A nanobody against the ATP synthase epsilon chain

A lone phenylalanine stands out on the surface we are looking at today, a patch of strands and loops where greasy side chains mingle with polar ones. It belongs to our target, the ATP synthase epsilon chain from Clostridia, and our binder is a nanobody of 117 residues. The structures are computed, and every effect comes from comparing predicted interfaces, with nothing measured.

Here is the target: MGKLFHLSVLTPEHEFYSGEVDMLDMSASDGRLCVLADHAPTVVGLTEGEMSFRDSRGVLRWAAASDGFMTVTQDETVVMLQSAEWPEDIDRVRAERSERAAREALLQQQDRQSYLMNQAMLLRAMTRLRVSQHHRVNQ

And here is the starting nanobody: QVQLQESGGGLVQPGGSLRLSCAASGSVISDSNVGWYRQAPGKQREPVAISNFLGGTDYAEPVKGRFTISRDNAQNKVYLQMNSLKPEDTAVYYCWLYDIRGRSSSWGQGTQVTVSS

Co-folded model of the target and the binder:
Amino acid sequence: MGKLFHLSVLTPEHEFYSGEVDMLDMSASDGRLCVLADHAPTVVGLTEGEMSFRDSRGVLRWAAASDGFMTVTQDETVVMLQSAEWPEDIDRVRAERSERAAREALLQQQDRQSYLMNQAMLLRAMTRLRVSQHHRVNQ
Amino acid sequence: QVQLQESGGGLVQPGGSLRLSCAASGSVISDSNVGWYRQAPGKQREPVAISNFLGGTDYAEPVKGRFTISRDNAQNKVYLQMNSLKPEDTAVYYCWLYDIRGRSSSWGQGTQVTVSS
């Protein structure tokens, strides 16, 4: 268990998570970003992807995270997202349907705006599917 | 309790500019992360700009280079300068504050920005 820092994950609807963690892993525009205690202060733009963190009990937690911002200081990290979902809250059937639809649309796209929109939809669907795999059936 | 009051919204033509203002009370913005979200009709509220209490800033990709967040710590106000406005910028804009010491967030009531010819 590494040194703890406080993590607050916020959406416009509610506080998604608040607690002490020893690591946070997020998707940023240039790849994965891992935050530990004493990370240098920064503001980072976040992209759609898996979020994971280890809480003070040593439990690794996963969520699907949207675009947003993250601000890091020595003892505190605040993540501001458009949306976030726990594995158990993800509708896997809808996500599979969305993935298939986005893949089909990408095969047909001829203009840049439609292509970028469908790439974003595919990324979201795949993220939701990967995160949903952390849901325990007996939980 | 923290209260946020936005102003400066309105109707503007494409290519125009607006400056939004957010007056905060009940919290000191120099000790807070502040920012702006927006909600277009039929869409979820999305982040637009952030200014953390250490001076860092960042922007959502659609607004980079056109919008500038700033603060006046002496007047306890946050601003969003919006230039080169486009119809897709039409939304209700919400001021947001996260109080670092209290670990709590607060929202303004929103101000309407409409970009239409």
């Amino acid at each position: 268990m590494g040194k703890l820092f406080h993590l607050s994950v916020l959406t416009p609807e509610h506080e998604f998570y608040s607690g002490e963690v020893d690591m946070l892993d997020m998707s940023a525009s240039d790849g994965r970003l891992c935050v530990l205690a004493d990370h240098a202060p920064t503001v980072v733009g976040l992209t759609e992807g898996e979020m994971s963190f280890r809480d003070s009990r040593g439990v690794l937690r996963w969520a699907a995270a949207s675009d947003g911002f993250m601000t890091v200081t020595q003892d505190e990290t605040v993540v501001m997202l458009q949306s976030a979902e726990w594995p158990e809250d993800i509708d896997r059937v809808r996500a599979e349907r969305s993935e298939r639809a986005a893949r089909e649309a990408l095969l047909q796209q001829q203009d840049r705006q439609s292509y970028l929109m469908n790439q974003a939809m595919l990324l979201r669907a795949m993220t939701r599917l990967r995160v949903s795999q952390h849901h325990r059936v007996n939980q | 309790q923290v209260q946020l009051q936005e102003s400066g919204g309105g109707l503007v033509q494409p290519g125009g500019s607006l400056r939004l203002s957010c007056a905060a009370s009940g919290s000191v913005i120099s000790d807070s992360n502040v920012g702006w979200y927006r909600q277009a009709p039929g869409k979820q509220r999305e982040p637009v700009a952030i200014s953390n209490f250490l001076g860092g800033t960042d922007y959502a990709e659609p607004v980079k280079g056109r919008f500038t967040i700033s603060r006046d710590n002496a007047q306890n106000k946050v601003y969003l300068q919006m230039n080169s406005l486009k119809p897709e910028d039409t939304a209700v804009y919400y001021c947001w504050l996260y109080d670092i010491r209290g670990r709590s967030s607060s929202w303004g009531q929103g101000t309407q920005v409409t970009v239409s010819s």

Residues are numbered sequentially along each chain, with no antibody scheme. At the start, the binder's CDR2 lies over the target's F69 and T71, its CDR3 reaches from L10 and M80 to H6 and E76, and its framework rests against P12 and Q82. Each design is compared with the best so far, which we call the reference.

We begin by examining binding for Y98F, and the predicted result is a large loss relative to the reference. The binder's Y98, in CDR3, lies against the target's S8, L10 and V78 and forms hydrogen bonds with S8 and E76. Phenylalanine keeps the ring but lacks the hydroxyl, and the variant cannot be placed reliably on the target. That suggests the hydroxyl helps to anchor the loop.

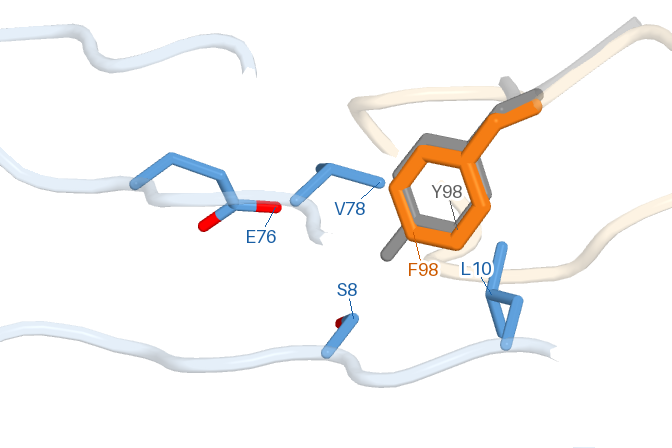
Y98F beside the target's S8, L10, E76 and V78, with the old side chain in gray, the new one in orange and target residues in blue. Each close-up shows one of several predicted models, with close polar atoms joined by dashes; some don't hold up in repeat predictions, and the text doesn't count them.

For the S105K variant, we'd expect binding to be much weaker than the reference's. The binder's S105, also in CDR3, only grazes the target's L10, and with lysine the binding arrangement becomes uncertain. A charge may be poorly accommodated beside that leucine.

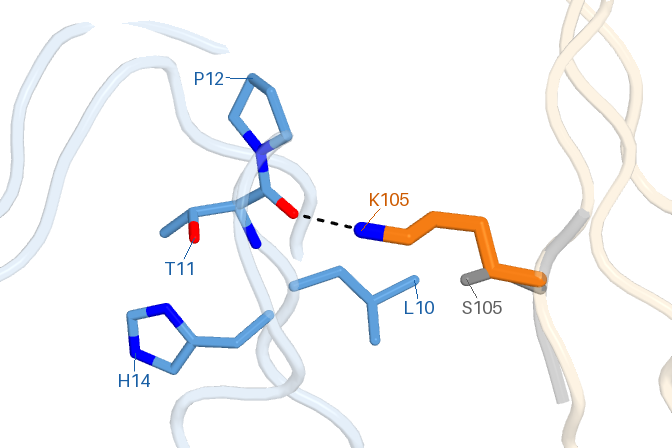
S105K with the target's L10, T11, P12 and H14.

Introducing S104P into the binder sharply lowers its predicted affinity. This CDR3 serine has no lasting contact with the target, so contacts don't explain why the variant finds no dependable placement. Proline restricts the backbone and may distort the loop.

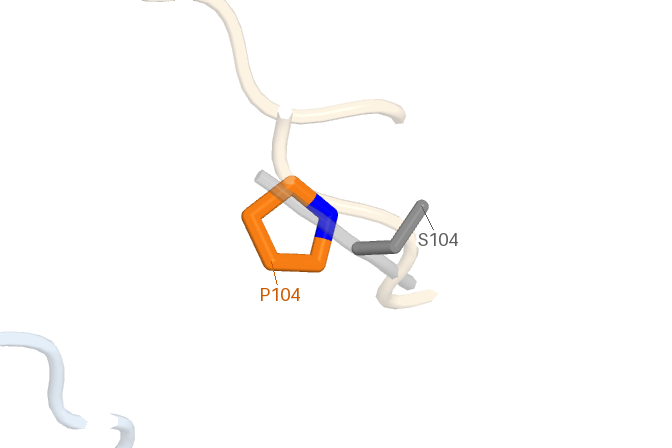
S104P laid onto the reference's pose, with no target residue near enough to be drawn.

When we examine I50M, the result is a loss in predicted binding. In CDR2, the binder's I50 nestles against the target's F69, T71 and M80. Methionine is hydrophobic too, yet it leaves the complex poorly defined. Perhaps the stiffer, branched isoleucine fits this space better than a flexible chain.

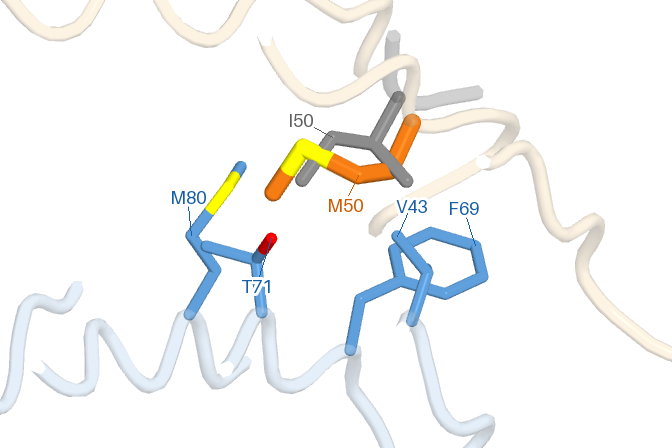
I50M among the target's V43, F69, T71 and M80.

With Y98W, we'd expect far weaker binding than the reference's. Tryptophan can donate a hydrogen bond, but its ring is larger and its donor sits elsewhere. No trustworthy pose emerges, so it probably cannot reproduce tyrosine's links to the target's S8 and E76.

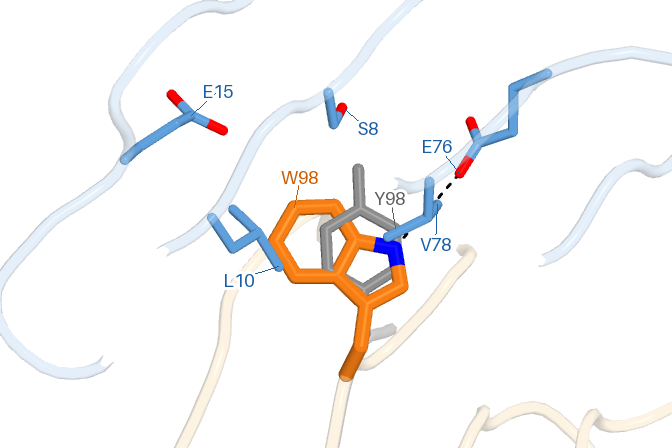
Y98W with the target's S8, L10, E15, E76 and V78.

Introducing Y98L lowers the modelled affinity by a wide margin. Leucine could in principle suit the target's L10 and V78, but it offers nothing to S8 or E76, and the binder's position is again unresolved. Hydrophobic character alone seems insufficient.

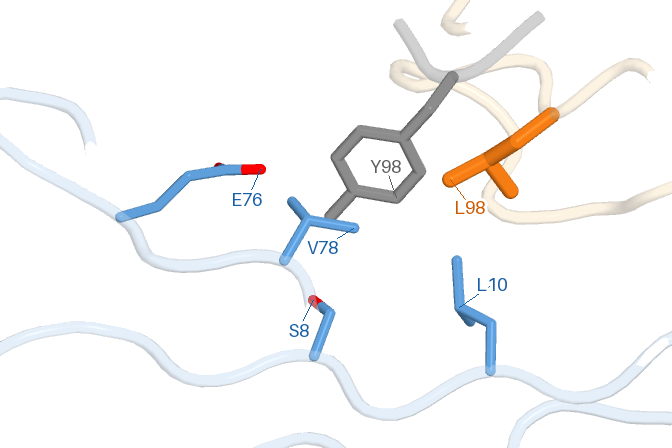
Y98L facing the target's S8, L10, E76 and V78.

For R103Y, the computed result is a large loss in binding. The binder's R103, in CDR3, makes a salt bridge with the target's E76 and lies against H6, with which it also forms a hydrogen bond. Tyrosine has no positive charge to pair with the glutamate, which may be why this variant does not settle on the target.

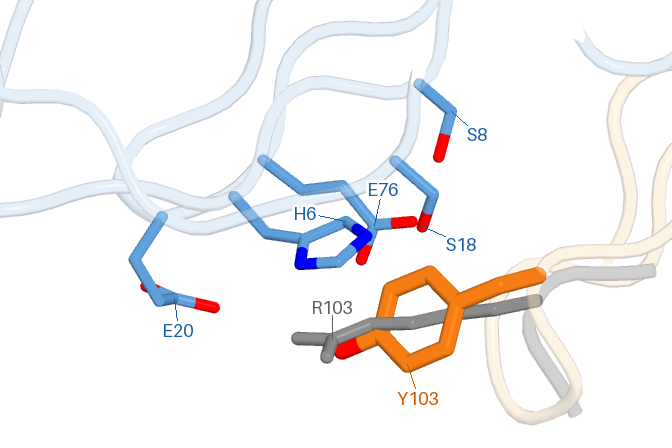
R103Y laid onto the reference's pose, with the target's H6, S8, S18, E20 and E76.

For T57L, we'd expect binding to fall well below the reference's. The binder's T57, in CDR2, just brushes the target's V43, and with leucine the placement is unreliable. So slight a contact explains little, though replacing a beta-branched residue might unsettle the local backbone.

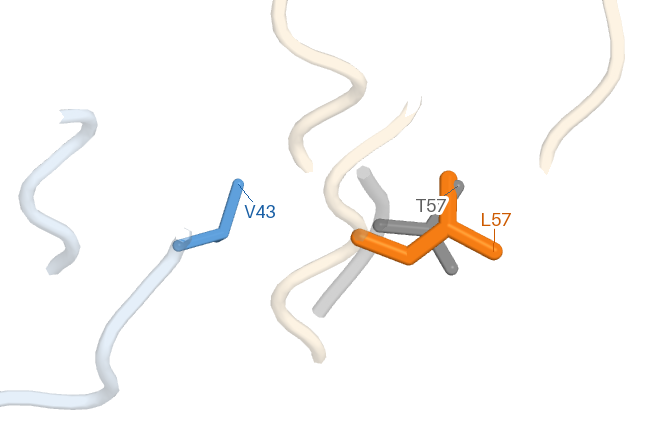
T57L laid onto the reference's pose, near the target's V43.

Putting Y98E into the binder greatly lowers its predicted affinity. The ring that covers the target's L10 and V78 is gone, and no convincing complex forms. A negative charge near the target's E76 is likely to be repelled as well.

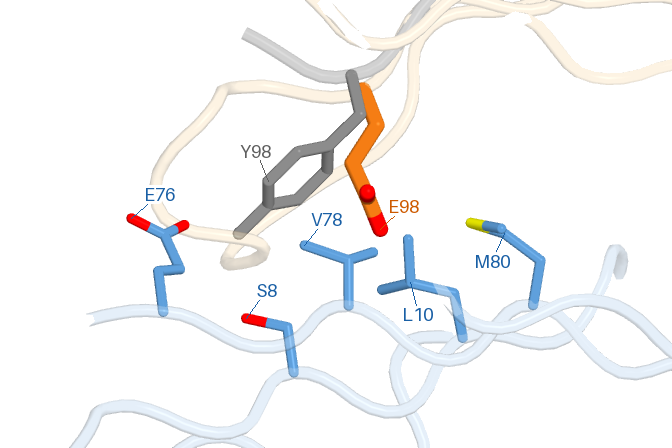
Y98E laid onto the reference's pose, with the target's S8, L10, E76, V78 and M80.

We examine Y98D next, and the result is a large predicted loss in binding. The pose is once more uncertain. Aspartate carries glutamate's charge on a shorter arm, and presumably supplies neither the packing nor the hydrogen bond donor that tyrosine offers.

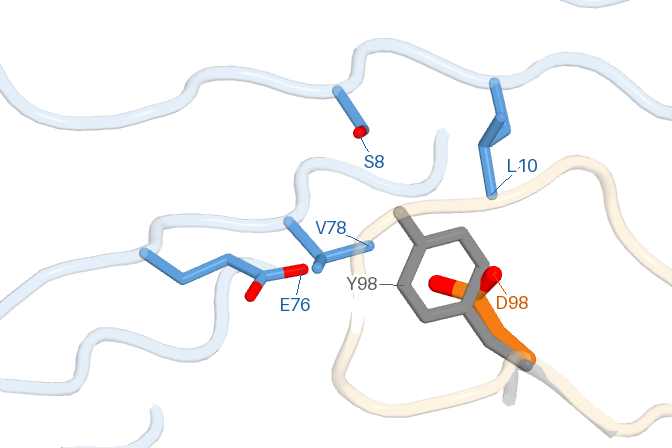
Y98D laid onto the reference's pose, with the target's S8, L10, E76 and V78.

For D58A, we'd expect binding to be much stronger than the reference's. The binder's D58, in CDR2, touches the target's F69 and forms a hydrogen bond with the backbone of G45. Alanine gives up that bond and stays against F69. Elsewhere, the binder's Y98 now leans on the target's E76, while its L54 loses touch with P41. Burying a charge beside an aromatic ring plausibly costs more than the hydrogen bond repays. We carry D58A forward in the new reference.

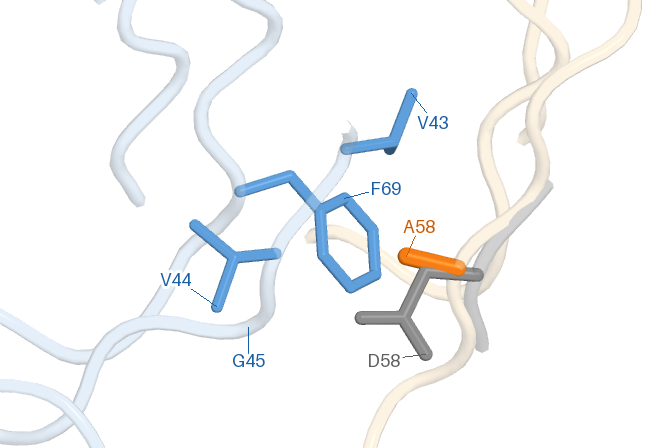
D58A with the target's V43, V44, G45 and F69.

Introducing I100T raises the predicted affinity. At this CDR3 position, isoleucine and threonine both make only glancing contact with the target's E76, so the contacts don't account for the gain. A smaller, polar side chain may simply sit more comfortably near an acid. The reference now holds D58A+I100T.

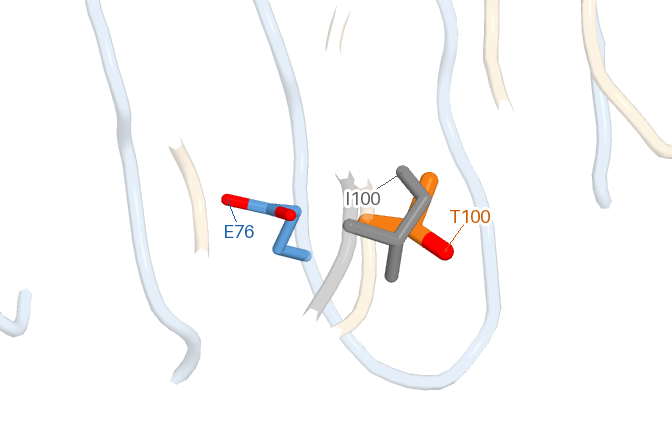
I100T near the target's E76.

When we examine S105L, the result is a gain in predicted binding. Where serine skims the target's L10, leucine fits against both L10 and M80. The binder's framework residue Y37 also gains contact with the target's M80 and L81, including a hydrogen bond to the L81 backbone. Meanwhile, the binder's E46 parts from the target's Q82, and its I50 from M80. Together with the earlier lysine result, this suggests a hydrophobic patch that rewards a nonpolar cover. The reference becomes D58A+I100T+S105L.

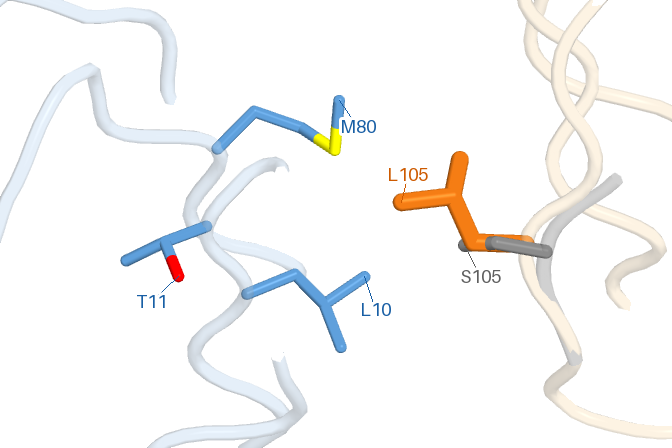
S105L with the target's L10, T11 and M80.

For Y98V, we'd expect weaker binding than this reference's. Valine still touches the target's L10, but it loses the hydrogen bonds to S8 and E76 and the packing against E76 and V78. Tyrosine's reach and hydroxyl both appear useful. The drop is milder than for the earlier substitutions here, but the reference has changed, so we cannot conclude that valine is better tolerated.

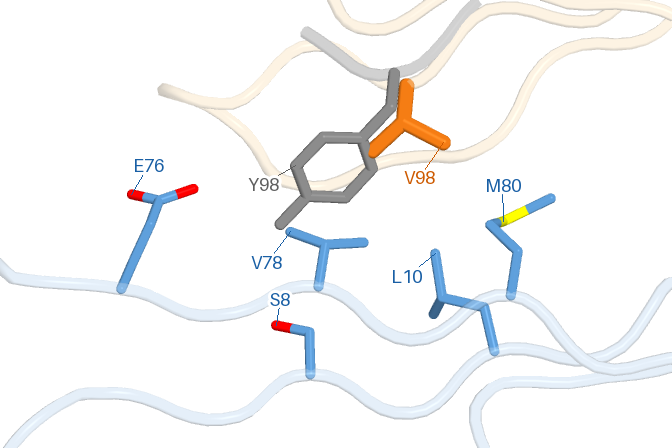
Y98V with the target's S8, L10, E76, V78 and M80.

Introducing R103V lowers the modelled affinity. Arginine's salt bridge to the target's E76 and hydrogen bond to H6 both disappear, and valine keeps no consistent hold on the target. As with tyrosine at this position, the likely problem is the loss of a long, positively charged side chain.

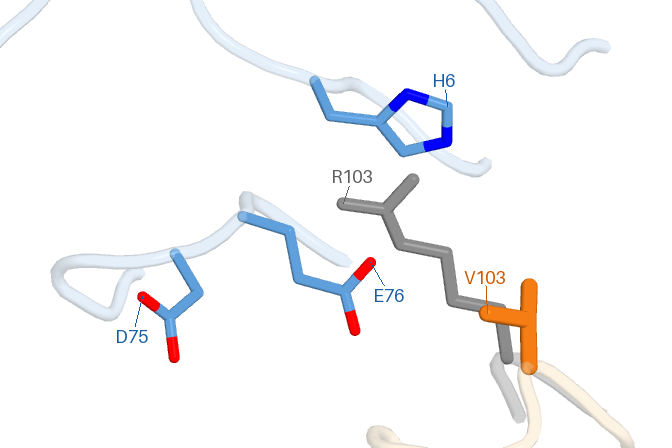
R103V with the target's H6, D75 and E76.

For A58N, the result is parity with the reference in predicted binding. Asparagine keeps the contact with the target's F69 and adds a hydrogen bond to the backbone of V43, which the binder's I50 now touches too. Since asparagine is about the size of aspartate, charge looks like the more probable drawback of the original residue. The added contacts bring no clear benefit, and alanine stays.

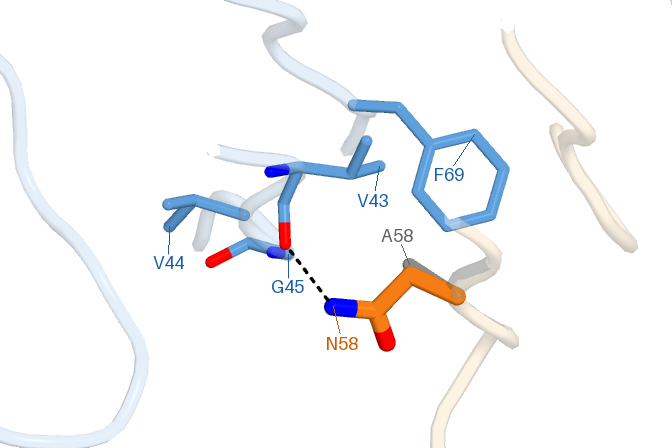
A58N with the target's V43, V44, G45 and F69.

The best design overall is therefore D58A+I100T+S105L. It has a confidently modelled interface and is predicted to bind far better than the starting nanobody.

Here is its sequence: QVQLQESGGGLVQPGGSLRLSCAASGSVISDSNVGWYRQAPGKQREPVAISNFLGGTAYAEPVKGRFTISRDNAQNKVYLQMNSLKPEDTAVYYCWLYDTRGRSLSWGQGTQVTVSS

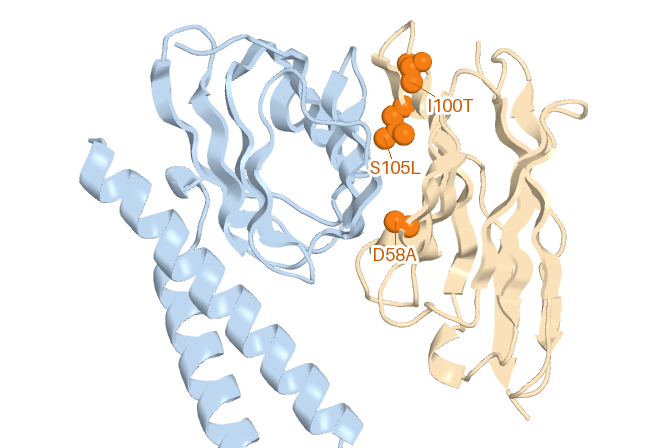
The whole final complex, with the target in pale blue, the binder in pale orange and the side chains changed by D58A+I100T+S105L as orange spheres.

So what does this target want from a binder? Around its H6, S8 and E76, the predictions favor precise polar partners: tyrosine at binder position 98, whose ring also covers the target's L10 and V78, and arginine at 103 for the salt bridge. Over the target's L10 and M80 they favor a nonpolar side chain, leucine at 105, with the binder's W96 also against M80. Beside the target's F69 they favor isoleucine at 50 and an uncharged residue at 58, either alanine or asparagine. Threonine is preferred to isoleucine at 100, for reasons that remain unclear. The binder's N52 bonds to the target's T71, and its framework meets P12, L81 and Q82, though no substitution tests these contacts.

The predictions argue against aspartate at binder position 58, lysine at 105, methionine at 50, and every replacement tried for Y98 or R103. They also disfavor proline at 104 and leucine at 57, which reminds us that a residue with little target contact is not necessarily free to change.